Student: How does an antibody grip a mostly helical surface where arginines and acidic side chains sit among exposed aromatic rings? The target is a DUF6879 domain-containing protein from Actinomycetes, and the binder is an Fv.

Target: MPKSPALDRSLGSRLSLDAYRREFRTRQWEIRGQESWKLERQQHFKEPGFPSWEAFNRGDWSEALTLIEAERDYLYEFSAQAARLGIDLYRVRVVEEPLDPYLQWELHLLRLREECGELIRVVGPEDVAPYESAGRLPEVVTLGDSLLYEVLYDDDGVLDGAIRYSDRETVNRWTSFIRDLYAKGEELHLYFDRKIAALTPPV

Starting Fv: VH: QVQLVQSGAEVKKPGSSVKVSCKASGYFGPFDFINWVRQAPGQGLEWMGEIYFFRGSPYYNEKFKAKATITADKSTSTAYMELSSLRSEDTAVYYCAREFYENGELNSYWGQGTTVTVSS VL: DIQMTQSPSSLSASVGDRVTITCRASQDISDFLNWYQQKPGKAPKLLIYYADELYSGVPSRFSGSGSGTDFTFTISSLQPEDIATYFCQQFSSYTTTFGGGTKVEIK

Predicted starting complex, target first:
Amino acid sequence: MPKSPALDRSLGSRLSLDAYRREFRTRQWEIRGQESWKLERQQHFKEPGFPSWEAFNRGDWSEALTLIEAERDYLYEFSAQAARLGIDLYRVRVVEEPLDPYLQWELHLLRLREECGELIRVVGPEDVAPYESAGRLPEVVTLGDSLLYEVLYDDDGVLDGAIRYSDRETVNRWTSFIRDLYAKGEELHLYFDRKIAALTPPV
Amino acid sequence: QVQLVQSGAEVKKPGSSVKVSCKASGYFGPFDFINWVRQAPGQGLEWMGEIYFFRGSPYYNEKFKAKATITADKSTSTAYMELSSLRSEDTAVYYCAREFYENGELNSYWGQGTTVTVSS
Amino acid sequence: DIQMTQSPSSLSASVGDRVTITCRASQDISDFLNWYQQKPGKAPKLLIYYADELYSGVPSRFSGSGSGTDFTFTISSLQPEDIATYFCQQFSSYTTTFGGGTKVEIK
């Protein structure tokens, strides 16, 4: 039975980009023994300041992949710390076909995140369509049962802060929703091997 | 128990440099940030920058970008700030500071401060 | 940079008085504001974080309120040990900034 969770922005607090980053970098570790659930719906973003994305954006695919691999030690240690705290990291990535060039790049990074310990599944647009009659699903990340961030992007697709929700009912509804989507999803490594691994560099 | 211990006071001549250390006792994870804050005599507090230990990546207040070099040694849980081309107006107390959550509670720690005096 | 205008710059009050200090941010900082106490020759000590959350071990006579651009710090009954300079700090932006401070004295 599909649930159509809503985000009532009157229950949220707008955070600037820097406020969001400062809060998230500390609060992500306070959810000992709990879960974080992420829904990524958009097919395209820009990530200025991230070296691998910048290499991808200028057309240097080989360097972009090398710079993703350079993240391995960081992602491994990050996931190891989460594991020591009993924190499970879940992600649902909505992937449309034909594949956006950004997603071809991002799925390599997500594959590395999965290798290091993040629990990632892919869903298609058909899995989210029942919930999008009133508009596209938001970008969401939860921290335990107490915080939800609606992640905001500007017109160019660049991260522009978040709306923070601490209403427990809202957080729980979205956690349940993302979990239900995850249950329908394909393990990222299976999707990747089938659809991504043999692709030629994006144009 | 986490404490931040800074290196001792320094008296320096104009034009020289100084390197202040800030060592965390106990476990100090690679995902921690150390901040540097200065206070000139009779003045308020100014944030100078911070460092992310895992990458050794400094982030500077633009005002201090040409003056300060912030580094870290994660194997010894020590942050450093080097001040170059010292001038009399660099005379101040320099603090390191750290905030983090542990067991659901905020923890705020400041070093004892390092007095740097620049005089001819 | 976000400017923090703190007032008054100094005040004198009697033991038992209610003391109020304000900070105004040059733009909306939501609740991303801390209050610190600093005694001469000592490092600042955190009193209030996220505008109104009392730091562990801080006496209940200290409180904070506000959101957006206008913030208030209150000592409900001033004690002799509260003689200090008090600072606000915003941490909403990349460059965190402090107010100019308020020196509190006993009259």

Tutor: It has to pair charges while covering nonpolar surface. At the start, the heavy chain meets target Arg22, Arg25 and a patch around Trp29 and Tyr74, while the light chain spans Leu15 to Glu23 and reaches Arg164. Binder residues carry H: or L:, target residues have no prefix, and numbering is sequential along each chain. Every structure and binding effect here is computed rather than measured.

Student: What does H:F33Y/L:Y50N do?

Tutor: Predicted affinity increases, and this candidate becomes the running best. In CDR-H1, H:Tyr33 rests against Arg25 as phenylalanine did. In CDR-L2, L:Asn50 gives up tyrosine's contacts with Glu23 and hydrogen-bonds to Glu30. The pose shifts, with H:Glu99 gaining salt bridges to Arg22 and Arg25, so neither swap can take sole credit.

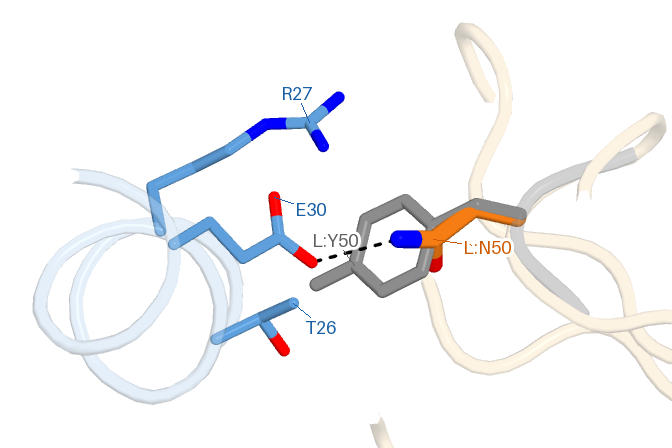
L:Y50N near Thr26, Arg27 and Glu30, with the old binder laid onto the new pose, the old side chain gray, the new orange and target residues blue. Dashes in these pictures mark polar contacts in a single prediction; the discussion ignores those that don't recur across predictions.

Student: And H:Y59W/L:F91Y?

Tutor: It ranks far worse. Position 59 in CDR-H2 loses its faint touch on Asp18. In CDR-L3, the ring contact of L:Phe91 with Arg22 gives way to a backbone hydrogen bond, and both H:Glu99 salt bridges disappear. The bulkier rings may disturb the arrangement around the arginines.

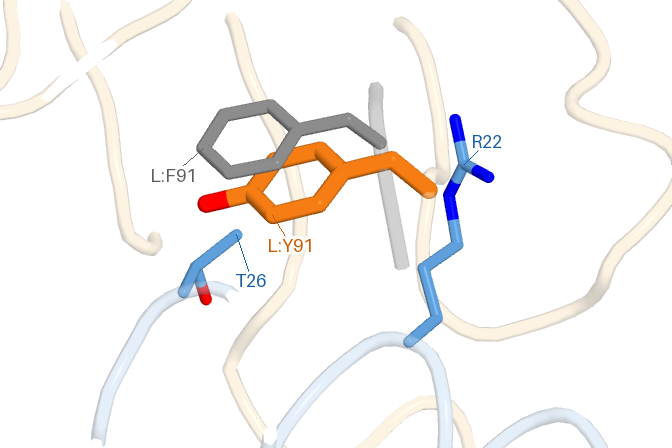
L:F91Y beside Arg22 and Thr26.

Student: What about H:F31D/L:D31N?

Tutor: Predicted affinity falls sharply. H:Phe31 in CDR-H1 lies against Tyr74, Glu77, Phe78 and Gln81. In a shifted pose, aspartate hydrogen-bonds to Gln28 and Tyr74 but leaves the other three, plausibly a poor trade for a broad nonpolar face. Neutralizing L:Asp31 in CDR-L1 also removes its current salt bridge to Arg27.

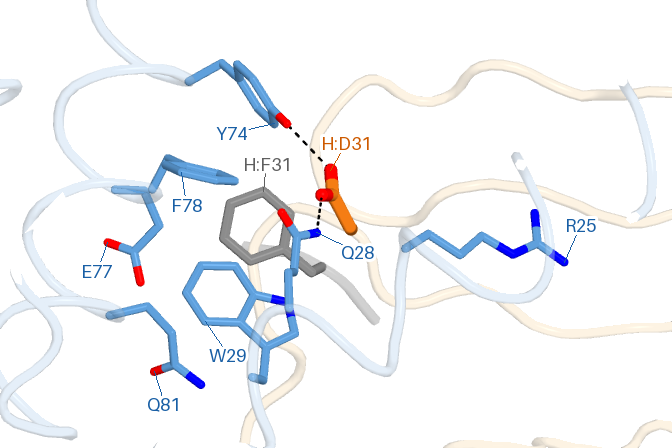
H:F31D with Trp29, Tyr74, Glu77, Phe78 and Gln81.

Student: How does H:F54G/L:F32W fare?

Tutor: It ranks far worse, and its pose is too uncertain to read. In the running best, H:Phe54 in CDR-H2 covers Asp73 and Tyr74, and L:Phe32 in CDR-L1 meets Glu23, Thr26 and Arg27. Glycine removes one ring and tryptophan enlarges the other, so a gap or crowding could be responsible.

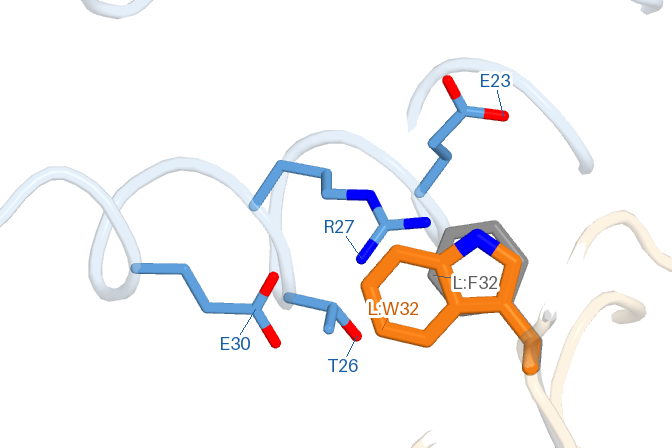
L:F32W laid onto the earlier pose, near Glu23, Thr26, Arg27 and Glu30.

Student: What happens with H:Y59H alone?

Tutor: It is predicted to weaken binding. Tyrosine only brushes Asp18, and histidine makes no lasting contact. Salt bridges rearrange elsewhere, including loss of the one between H:Glu99 and Arg25, so the effect may be indirect.

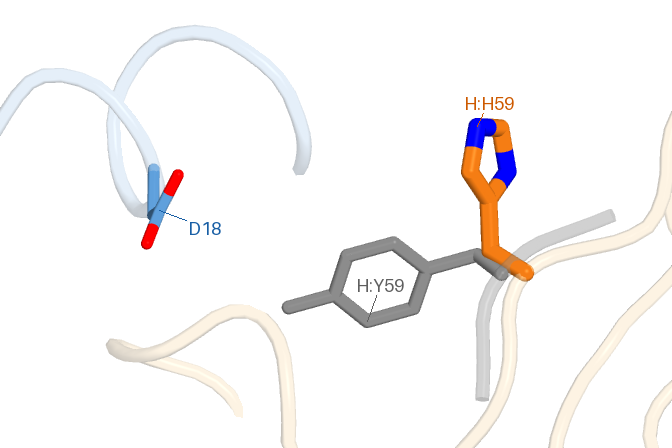
H:Y59H near Asp18.

Student: Then H:G29L/H:S108N/L:N50Y?

Tutor: This candidate is predicted to stabilize the complex and is carried forward. The restored L:Tyr50 hydrogen-bonds to Glu23 and lies against it and Arg27, suiting side chains with charged tips and nonpolar stems. H:Glu50 regains Arg22 as H:Glu99 releases both arginines. The heavy swaps, in CDR-H1 and CDR-H3, make no lasting target contact. Since candidates both removing and restoring L:Tyr50 have improved, its own contribution stays unclear.

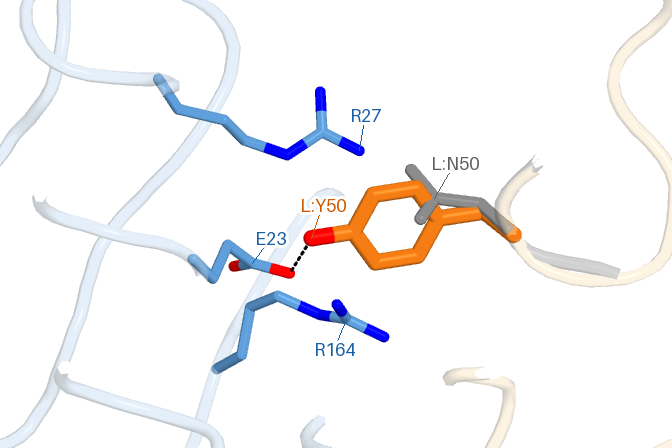
L:N50Y with Glu23, Arg27 and Arg164, the old binder laid onto the new pose.

Student: What does L:F91D give?

Tutor: Predicted affinity decreases steeply. Aspartate forms a salt bridge with Arg22 where phenylalanine lay against it, while L:Tyr94 loses its backbone hydrogen bond to that arginine. The new charge pair probably cannot repay losing the ring and stripping water from a carboxylate.

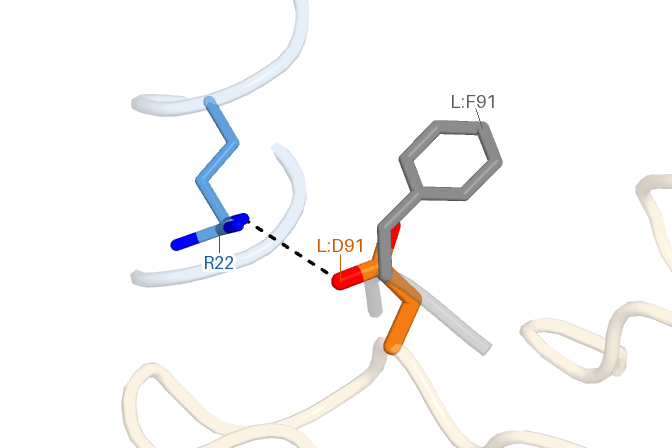
L:F91D beside Arg22.

Student: And H:Y33F/H:Y52R/L:S92D?

Tutor: It ranks far worse, with no reliable pose. The swaps alter the ring against Arg25, remove the CDR-H2 tyrosine that both touches and hydrogen-bonds to Tyr74, and add a charge where the CDR-L3 backbone binds Ala19. Phenylalanine at H:33 is compatible with the starting pose, which casts suspicion on the new charges without proving anything.

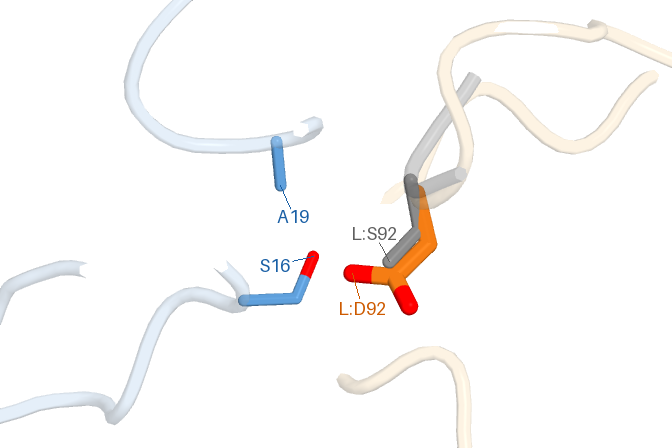
L:S92D near Ser16 and Ala19.

Student: How about H:E50D?

Tutor: It is predicted to destabilize the complex. H:Glu50 in CDR-H2 bridges both Arg22 and Arg25, whereas aspartate holds only Arg25. The charge is the same, so being one methylene shorter is the likely cost.

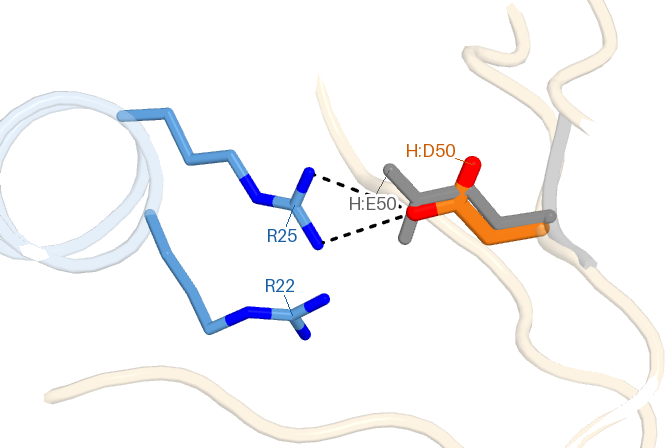
H:E50D with Arg22 and Arg25.

Student: What comes of L:F32H/L:S92R?

Tutor: Predicted affinity is essentially unchanged, so the running best stays. L:His32 keeps Leu15, drops Ala19 and Glu23, and hydrogen-bonds to the Ser16 backbone. L:Arg92 trades the Ala19 backbone bond for contact and a backbone bond with Ser16. Gains and losses seem to cancel.

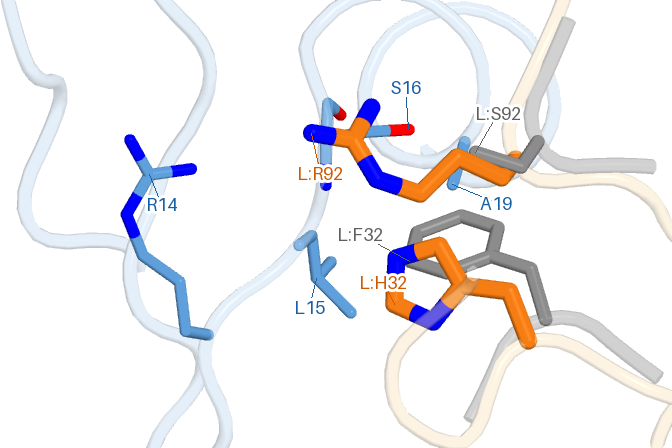
L:F32H/L:S92R near Arg14, Leu15, Ser16 and Ala19, the old binder laid onto the new pose.

Student: And H:F31I/L:Y50E/L:Y94E?

Tutor: Predicted affinity falls. H:Ile31 retains Trp29 and Gln81 but misses Tyr74, Glu77 and Phe78, which the ring reaches. L:Glu50 pairs with Arg27 yet sits close to Glu30. In CDR-L3, L:Glu94 approaches Asp18 and loses tyrosine's backbone bonds to Asp18 and Arg22. Reduced coverage and like-charge repulsion may both contribute.

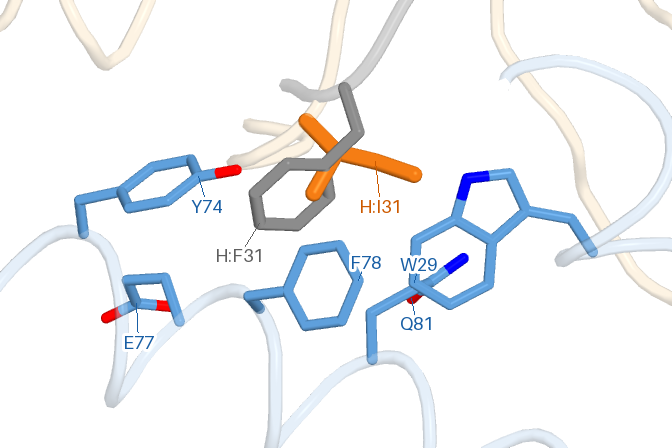
H:F31I with Trp29, Tyr74, Glu77, Phe78 and Gln81.

Student: What about L:F32M/L:S92G/L:S93I?

Tutor: This candidate is predicted to weaken binding greatly. L:Met32 keeps Ala19 and Glu23 but loses Leu15. L:Gly92 lacks the backbone bond to Ala19, perhaps because glycine loosens CDR-L3. Next door, L:Ile93 only grazes Asp18 and Arg22, as serine does.

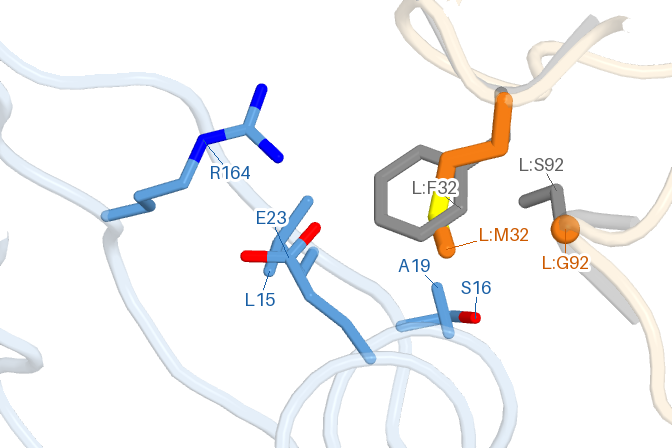
L:F32M/L:S92G near Leu15, Ser16, Ala19 and Glu23.

Student: How does H:Y33N/H:Y101F fare?

Tutor: It ranks far worse, and no trustworthy pose emerges. Asparagine removes the ring against Arg25, while phenylalanine takes the hydroxyl from the CDR-H3 tyrosine lying along Thr26, Arg27 and Glu30. Losing a whole ring is the larger chemical change, but the two effects cannot be separated.

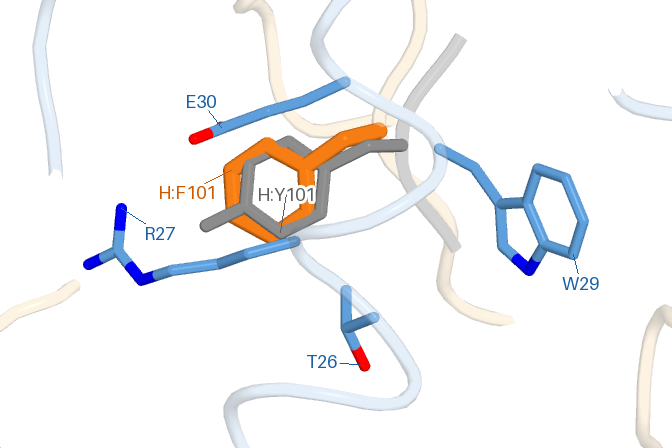
H:Y101F near Thr26, Arg27, Trp29 and Glu30.

Student: What does L:S30N do?

Tutor: Predicted affinity rises, making this the running best. Serine in CDR-L1 skims Ser13, Leu15 and Arg164, and the larger asparagine also grazes Arg14. Such faint contacts do not really explain the gain.

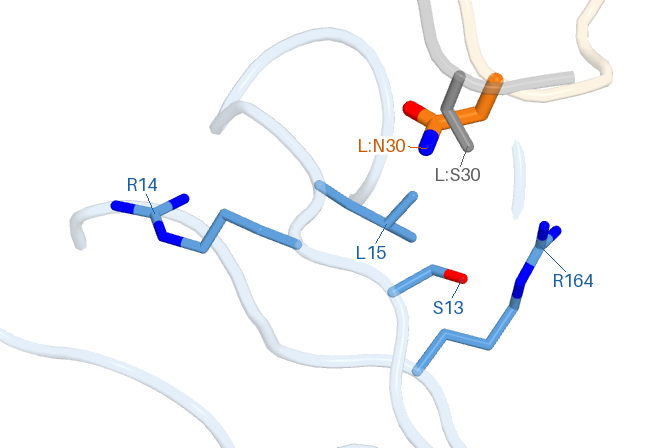
L:S30N near Ser13, Arg14, Leu15 and Arg164.

Student: And L:Y94R?

Tutor: It ranks about the same and is not kept. Arginine preserves the backbone hydrogen bond to Asp18 but loses the one to Arg22, and H:Glu99 replaces H:Glu50 as Arg22's partner. Backbone bonding may make this position fairly tolerant, although no salt bridge to Asp18 appears.

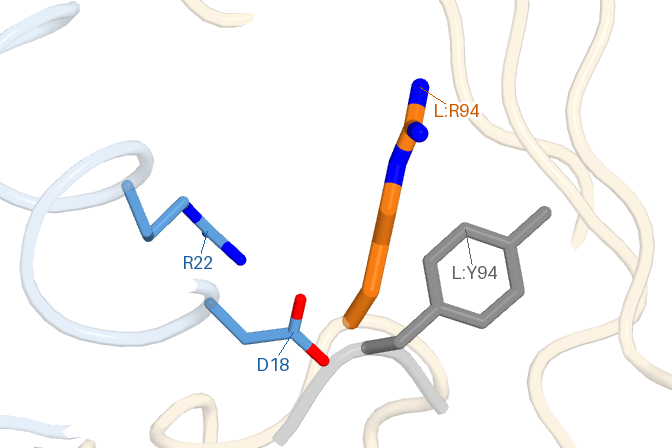
L:Y94R with Asp18 and Arg22.

Student: Which design comes out on top?

Tutor: The one carrying H:G29L/H:F33Y/H:S108N/L:S30N relative to the start. It ranks far better than the starting Fv, with a confidently predicted interface.

Final Fv: VH: QVQLVQSGAEVKKPGSSVKVSCKASGYFLPFDYINWVRQAPGQGLEWMGEIYFFRGSPYYNEKFKAKATITADKSTSTAYMELSSLRSEDTAVYYCAREFYENGELNNYWGQGTTVTVSS VL: DIQMTQSPSSLSASVGDRVTITCRASQDINDFLNWYQQKPGKAPKLLIYYADELYSGVPSRFSGSGSGTDFTFTISSLQPEDIATYFCQQFSSYTTTFGGGTKVEIK

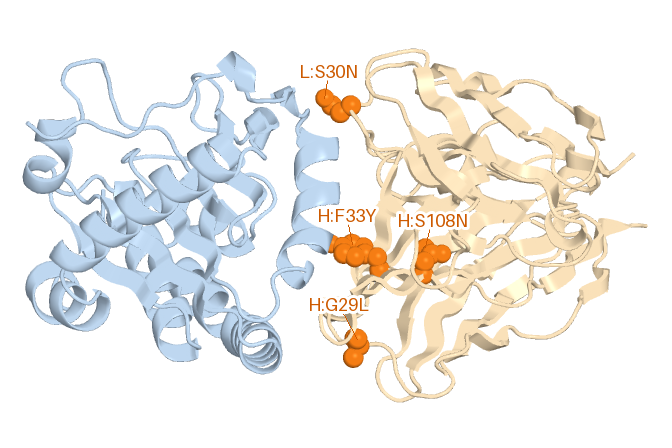
The whole final complex, with the target pale blue, the binder pale orange and side chains that differ from the start as orange spheres.

Student: So what does this target want from a binder?

Tutor: The predictions favor aromatic coverage with well-placed charges. H:Phe31, H:Tyr52 and H:Phe54 cover the Tyr74 patch, H:Tyr33 meets Arg25, and H:Tyr101 lies along Thr26, Trp29 and Glu30. L:Phe32 and L:Tyr50 flank Glu23, while L:92 to L:94 bind Asp18, Ala19 and Arg22 through backbone hydrogen bonds. Evidence for these positions comes mostly from contacts and combined swaps.

Single swaps speak more clearly, favoring glutamate at H:50 to reach both Arg22 and Arg25, phenylalanine over aspartate at L:91, tyrosine over histidine at H:59, and asparagine over serine at L:30. Further salt bridges join H:Arg55 to Glu71, L:Asp31 to Arg164 and L:Glu53 to Arg27.

The predictions disfavor trading a contacting ring for a carboxylate merely to gain a polar bond, and they suggest caution about stripping heavy-chain rings, loosening CDR-L3 or placing acids beside Asp18 and Glu30.